Designing a nanobody against bacterial hemerythrin

The nanobody covered a mostly helical surface of bacterial hemerythrin, together with the loop at the start of its chain. This surface mixed hydrophobic side chains with polar and charged ones.

Target sequence: MPLMVWNEKLSVGIAQFDEEHKQLVALVNQLFDAVQAGRSKEALGGILDSLVAYTKSHFTHEEEHFARLGYPDRDAHKAEHDALASQVLEVQRKYHAGATATLSMEVMNFLKNWLIKHIQGTDKKYGPFLKEKGVA

Starting nanobody: DVQLVESGGGLVQAGGSLRLSCAASGFTSDISLLYWGRQAPGKGREWVSGIFYEDGEIYYADSVKGRFTISRDNAKNTLYLQMNNLKPEDTALYYCARQRTDRVFDSYWGQGTQVTVSS

Folding the sequences together gives this model.
């Protein structure tokens, strides 16, 4: 059973960002599956690196749209992005420094809860705004 | 302060069973995850099974699926791990752990209980 299951409650109404959110869900599930399987440090580290890189790329894409279009809540939204980025970068740093127990059930639970809350709460707010500005 | 005390470990022959208990005290309402982990001699820690508080979902490491069952007794504040069909590779120090809400690195774990499976 996957850790996260995509459903329409996660849709923000913007096709590009829905696809990016689906990819984030897929990367979190890949990491969880690898943790469950007890895969090697190298395999887990590779998936973690992909998740971190994609997360940063995704946040940049959202923030660029917010800046270009003048999204009123862009500063508060970026603050949530920065808070998560700080924590996942610390997970990544500790993991590669040899703390292999870092990729644990706690990290997976944190990622799941954070993504659901951020997408359904904070990201959903930008959907109507972006549609009004002609983003589909 | 949160305290986790594991018990129920011991020496058992391959194919046998053990039931581990984790008595917990000093709880707050901000606990989001309960799980069992283990550490074999000369190896890193690995997770075994956990219960996610948000949705109550139970997960198992692939190596123990079908053999181990996690459960809890809320009245006793106790987490259990029923281990059946034990194998020598299950030999490890077994510990329980709890994660607080909203903190990725704020976990508590016990001292552990030794499980030794002889061939």
């Amino acid at each position: 059973m996957p850790l996260m299951v995509w459903n329409e409650k996660l849709s923000v109404g913007i096709a590009q960002f829905d696809e990016e959110h689906k990819q984030l869900v897929a990367l979190v599930n890949q990491l969880f599956d690898a943790v469950q399987a007890g895969r090697s440090k190298e395999a887990l580290g590779g998936i973690l690196d992909s998740l971190v890189a994609y997360t940063k790329s995704h946040f940049t894409h959202e923030e660029e749209h917010f800046a270009r279009l003048g999204y009123p809540d862009r500063d508060a939204h970026k603050a949530e992005h920065d808070a998560l980025a700080s924590q996942v970068l610390e997970v990544q740093r500790k993991y590669h420094a040899g703390a292999t127990a870092t990729l644990s059930m706690e990290v997976m639970n944190f990622l799941k809860n954070w993504l659901i809350k951020h997408i359904q709460g904070t990201d959903k707010k930008y959907g109507p705004f972006l549609k009004e500005k002609g983003v589909a | 302060d949160v305290q986790l005390v594991e018990s129920g470990g011991g020496l058992v022959q391959a194919g046998g069973s053990l039931r581990l208990s984790c008595a917990a005290s000093g709880f707050t309402s901000d606990i989001s995850l309960l799980y069992w982990g283990r550490q074999a001699p000369g190896k890193g820690r690995e997770w075994v099974s956990g219960i996610f508080y948000e949705d109550g979902e139970i997960y198992y490491a692939d190596s123990v699926k079908g053999r181990f069952t996690i459960s809890r007794d809320n009245a006793k504040n106790t987490l259990y791990l029923q281990m059946n069909n034990l194998k020598p590779e299950d030999t490890a120090l077994y510990y329980c752990a709890r994660q607080r809400t909203d903190r990725v690195f704020d976990s508590y774990w016990g001292q552990g209980t030794q499980v030794t499976v002889s061939s």

All structures were computed rather than measured, and each change in binding reflects how a structure prediction model scored that variant's interface. Residues are numbered sequentially along each chain, not by an antibody scheme. Every swap was made in the nanobody, on the best design so far.

1. The first trial made the CDR2 swaps F52H/E57Y. F52 had rested on the target's L3, M105 and N109, and E57 on its M1. Predicted affinity fell. The model could not place the variant reliably; a more polar ring at 52 may have suited that patch poorly, but the swaps were not tested apart.

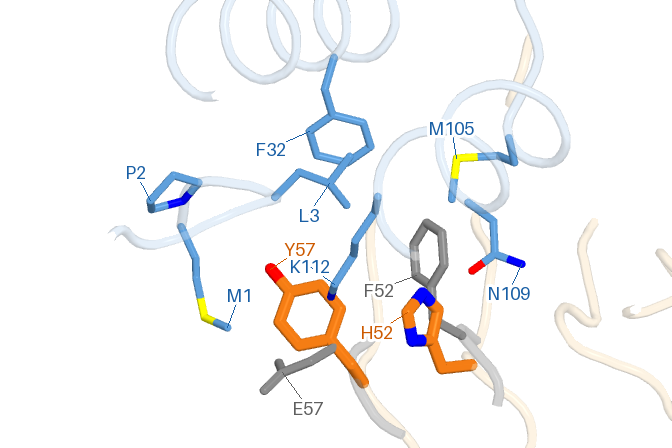
F52H/E57Y laid onto the earlier pose near target M1, L3, M105 and N109, with old side chains gray, new ones orange and target residues blue. Only one of the repeated predictions is pictured each time, with dashes for its possible hydrogen bonds; the text follows the consensus of the predictions, so the two can differ.

2. G50W/F105E changed a CDR2 glycine that grazed target M105 and a CDR3 phenylalanine that lay against target E90, V91 and K94. The variant was predicted to bind worse. Its placement was uncertain, though crowding at 50 or an acid near target E90 could have been responsible.

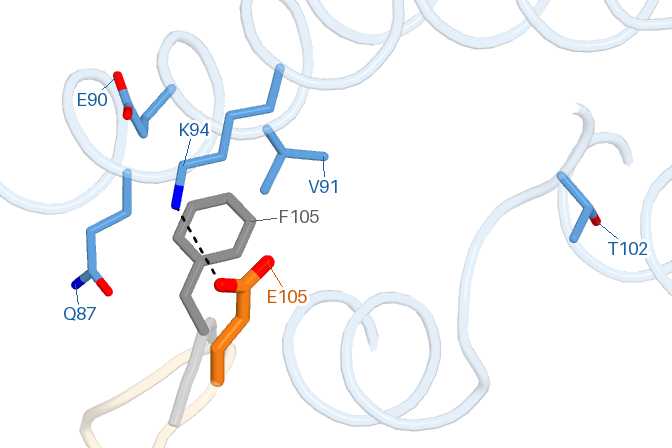
F105E with target E90, V91 and K94.

3. F52Y added a hydroxyl to the ring that met target L3, M105 and N109. This was predicted to weaken binding. No dependable pose emerged, but the hydroxyl may have been hard to accommodate on a largely hydrophobic patch.

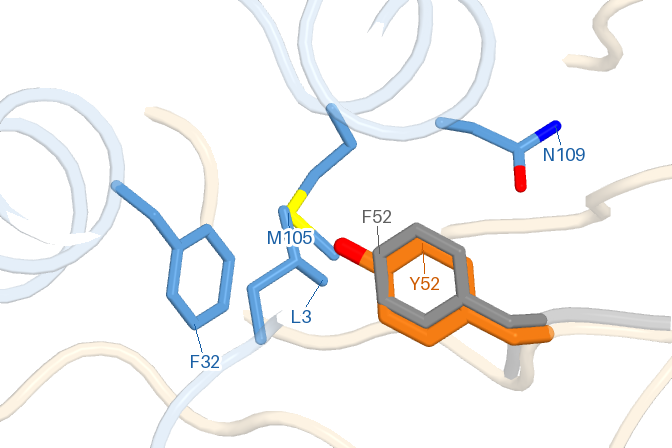
F52Y laid onto the earlier pose, beside target L3, F32, M105 and N109.

4. S32L replaced a CDR1 serine that hydrogen-bonded to target N109. Predicted affinity fell sharply, and the model found no convincing complex. Leucine is bulkier and has no hydroxyl, so it probably fitted this polar spot badly.

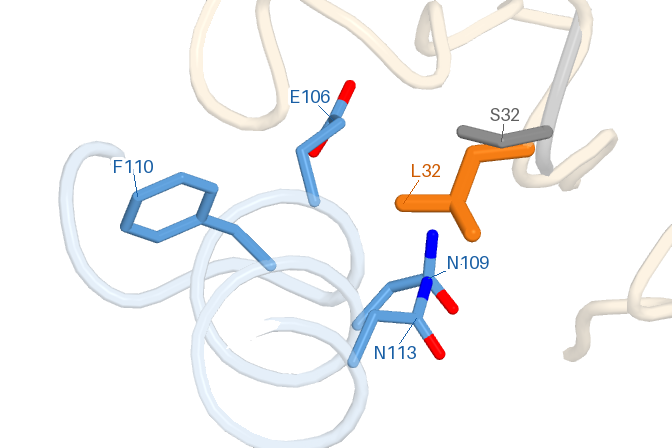
S32L laid onto the earlier pose, near target N109, F110 and N113.

5. F52I/A97D altered the ring lying on target L3, M105 and N109, along with a CDR3 alanine that had no consistent target contact. The pair was inferior by the score and gave no reliable pose. Losing the flat ring may have hurt, as may placing a charge at the base of CDR3.

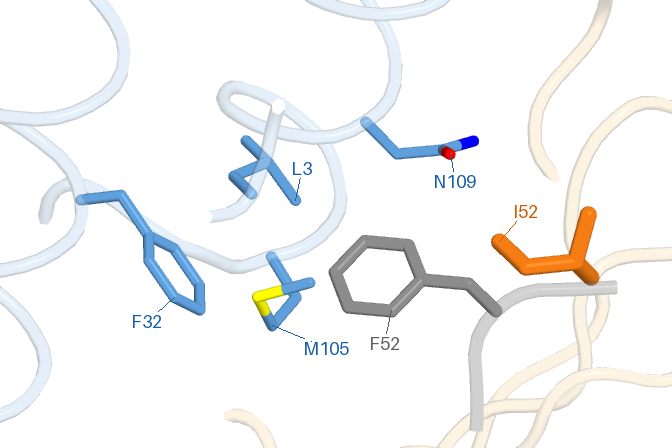
F52I with target L3, F32, M105 and N109.

6. Y59N exchanged a CDR2 tyrosine that sat against target L3 and F32. The variant was predicted to bind worse, so the starting design remained the best so far. The pose was unresolved, but asparagine was plausibly too small and polar to cover those residues.

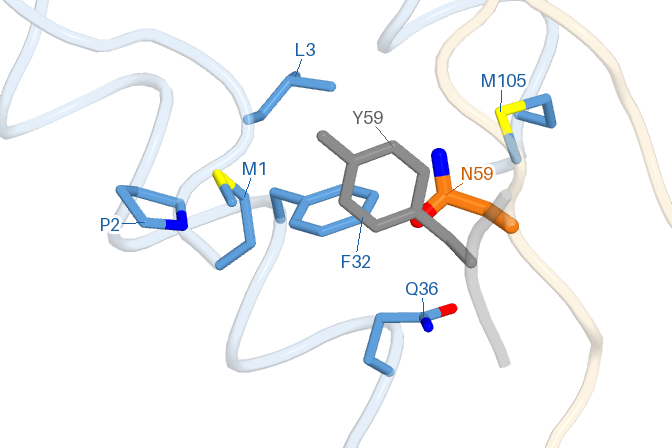
Y59N with target M1, P2, L3 and F32.

7. V104P replaced a CDR3 valine in contact with target V91, V107 and F110. Predicted affinity rose, and the swap was carried forward. Proline itself only brushed target E106 and F110, but the binder's F105 left target K94 and gained V107 and F110, while binder S32 added a backbone hydrogen bond to target N109. Proline restricts the backbone, so it may have helped by shaping the loop and positioning its neighbor.

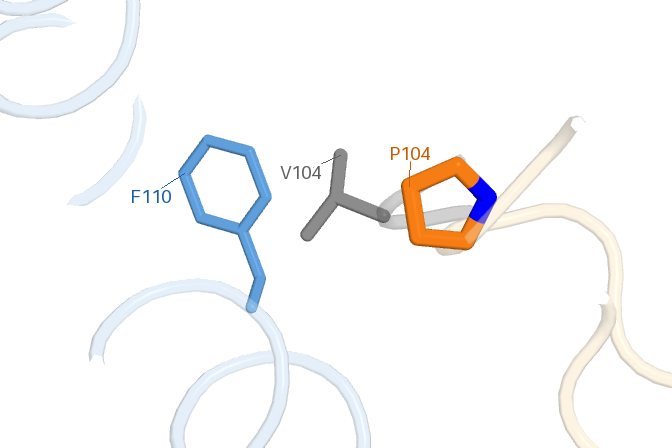
V104P beside target F110, with the old binder laid onto the new pose.

8. Q99R changed a CDR3 glutamine that lay against target E106 and hydrogen-bonded to that residue's backbone and to target N109. The variant was predicted to bind far worse and could not be placed with confidence. Although arginine might have paired with E106, it was probably too long for the space.

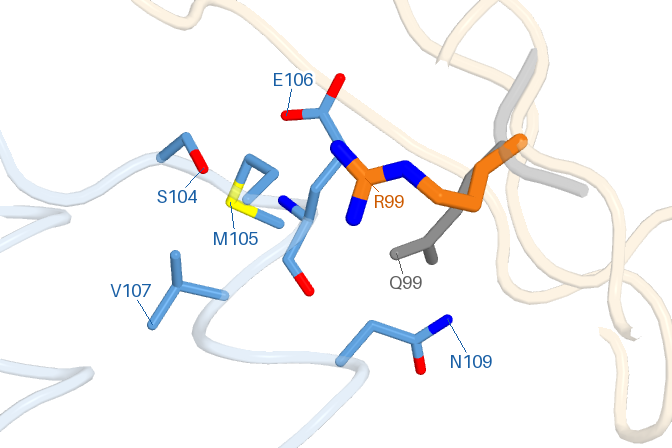
Q99R laid onto the earlier pose, near target M105, E106 and N109.

9. D55E lengthened a CDR2 acid that formed a salt bridge with target K112. Predicted affinity fell. The bridge survived, but binder F52 lost contact with K112, and target N109 lost both its packing with binder L33 and the backbone hydrogen bond with binder S32. Keeping the bridge with a longer side chain may have nudged the neighboring contacts out of place.

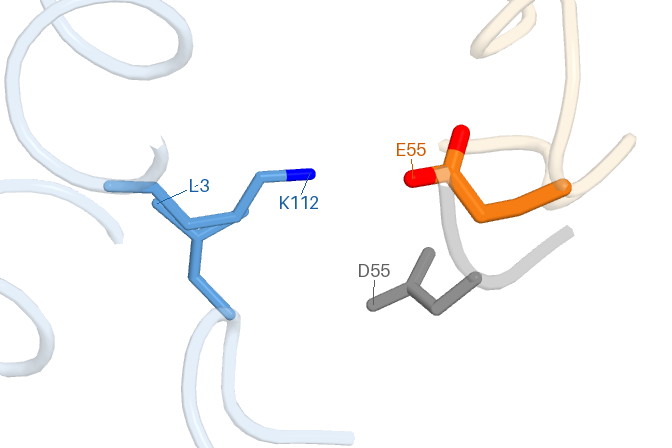
D55E with target L3 and K112.

10. In E57V/Y59Q, the glutamate had only skimmed target M1, whereas the tyrosine had contacted target M1, L3 and F32 and hydrogen-bonded to the backbone of P2. The pair was predicted to weaken binding. V57 made no lasting contact, and Q59 merely grazed target M1 and P2. In the binder's framework, W47 lost target V35, and D62 lost its backbone bond to target Q36. Removing the ring seemed the likelier cause, though neither swap was isolated.

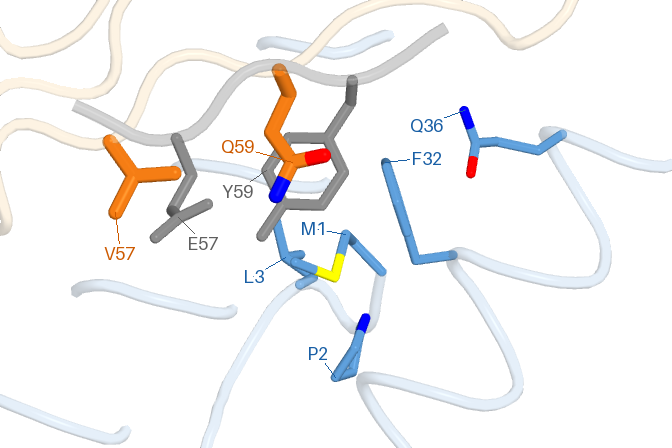
E57V/Y59Q with target M1, P2, L3, F32 and Q36.

11. Y59W put a larger ring in place of the same tyrosine, which touched target M1, L3 and F32 and bonded to P2. The variant was inferior by the score. Tryptophan spread over target M1, P2, L3, F32 and Q36 but made no hydrogen bond, and binder W47, F52 and F105 lost target V35, K112 and F110, respectively. Wider coverage apparently did not repay the missing hydroxyl and the disturbed packing.

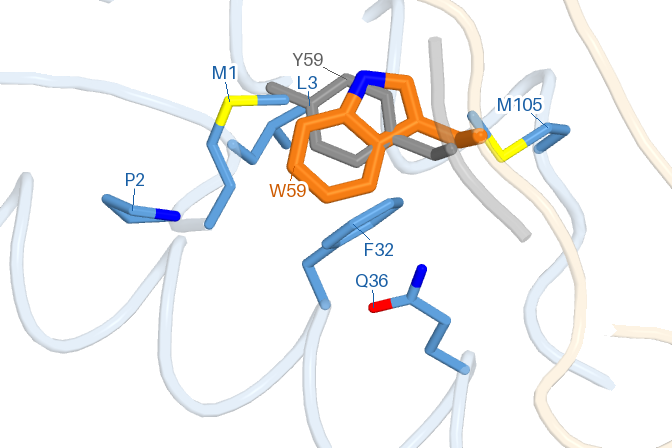
Y59W with target M1, P2, L3, F32 and Q36.

12. Q99T shortened the glutamine that hydrogen-bonded to target N109 and the backbone of E106. This variant was predicted to bind better and became the best design so far. Threonine gave up those bonds and scarcely reached E106, while binder L33 gained contact with E106, and binder Y35 with target M105. A smaller residue may have let CDR1 settle closer, which would also fit the result with arginine.

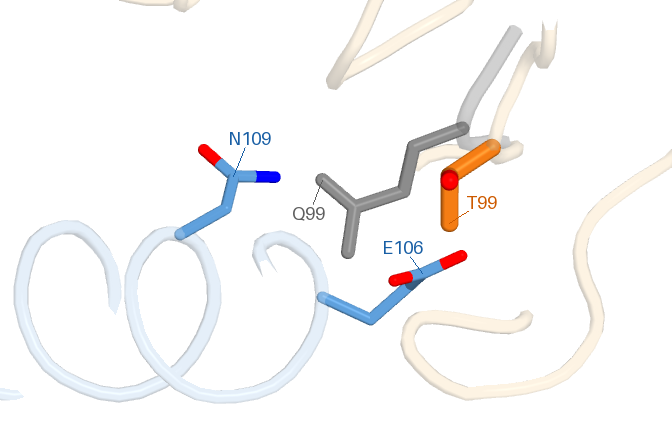
Q99T with target E106 and N109.

13. F52D put an acid in place of the ring that by now contacted target L3, M105, M108, N109 and K112. Predicted affinity fell. Aspartate still touched target N109, formed a salt bridge with K112 and hydrogen-bonded to N113, but it no longer reached L3, M105 or M108. Binder S32 also lost a hydrogen bond to N109. The new polar contacts apparently could not replace the hydrophobic packing.

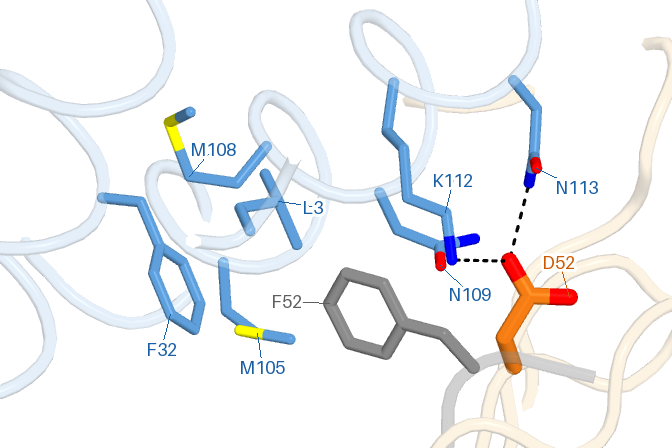
F52D with target L3, M105, M108, N109, K112 and N113.

14. Y59D/S107T changed the tyrosine that lay on target L3 and F32 and bonded to the backbone of P2 and L3, plus a CDR3 serine hydrogen-bonded to target E106. The pair was predicted to weaken binding greatly, and no trustworthy pose resulted. A charge beside hydrophobic residues was a plausible cause, in line with the other swaps at 59, but threonine's added methyl may have contributed.

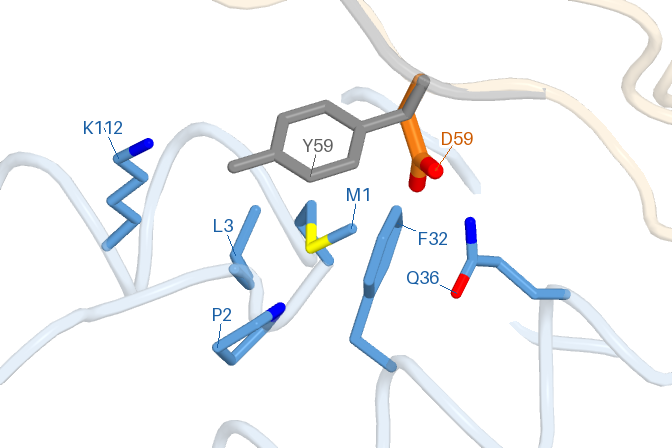
Y59D laid onto the earlier pose, near target P2, L3 and F32.

15. S32T/Y35I altered CDR1, where S32 hydrogen-bonded to target N109, and Y35 rested on target M105 and E106 and bonded to the latter. Predicted affinity rose, and both swaps were kept. T32 preserved the bonds to N109 and added one to target N113, while I35 only lightly touched M105 and E106. Binder E54 gained contact with N113, and binder Y59 traded its bond to target P2 for one to K112. Threonine's retained hydroxyl may explain the contrast with leucine, but neither swap could be credited alone.

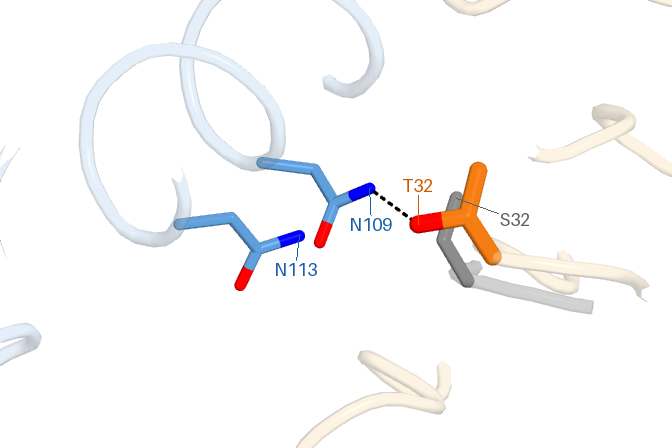
S32T with target N109 and N113.

The best design overall carried S32T/Y35I/Q99T/V104P. It was predicted to bind far better than the start, with a confidently modelled interface.

Final nanobody: DVQLVESGGGLVQAGGSLRLSCAASGFTSDITLLIWGRQAPGKGREWVSGIFYEDGEIYYADSVKGRFTISRDNAKNTLYLQMNNLKPEDTALYYCARTRTDRPFDSYWGQGTQVTVSS

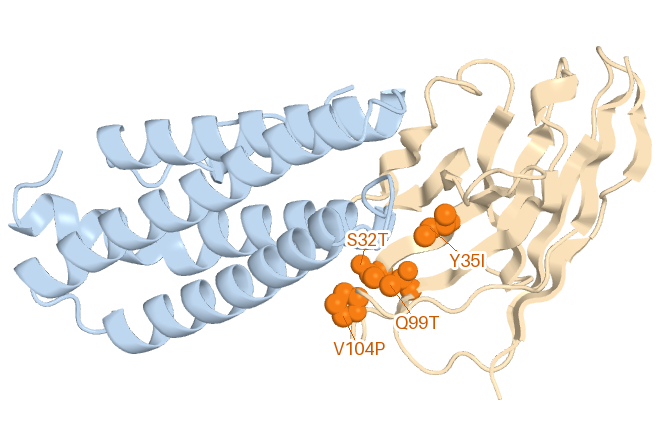
The final complex, with the target pale blue, the binder pale orange and side chains that differ from the start shown as orange spheres.

On this target, the predictions favored aromatic packing surrounded by well-sized polar groups. In CDR2 they preferred phenylalanine at 52, over target L3, M105 and M108, and tyrosine at 59, which covered target L3 and F32 while also hydrogen-bonding. Acids at 54 and 55 paired with target K117 and K112, with the shorter aspartate preferred at 55. In CDR1, a small hydroxyl-bearing residue at 32 suited target N109 and N113, and L33 lay across target M105, E106 and N109.

In CDR3, the predictions favored a compact threonine at 99 and proline at 104, with F105 against target V107 and F110, and S107 bonded to target E106. Framework residues W47, Y60 and D62 completed the interface around target Q36. The predictions argued against leucine at 32, arginine at 99 and every replacement tried for the rings at 52 and 59, even those that offered new contacts.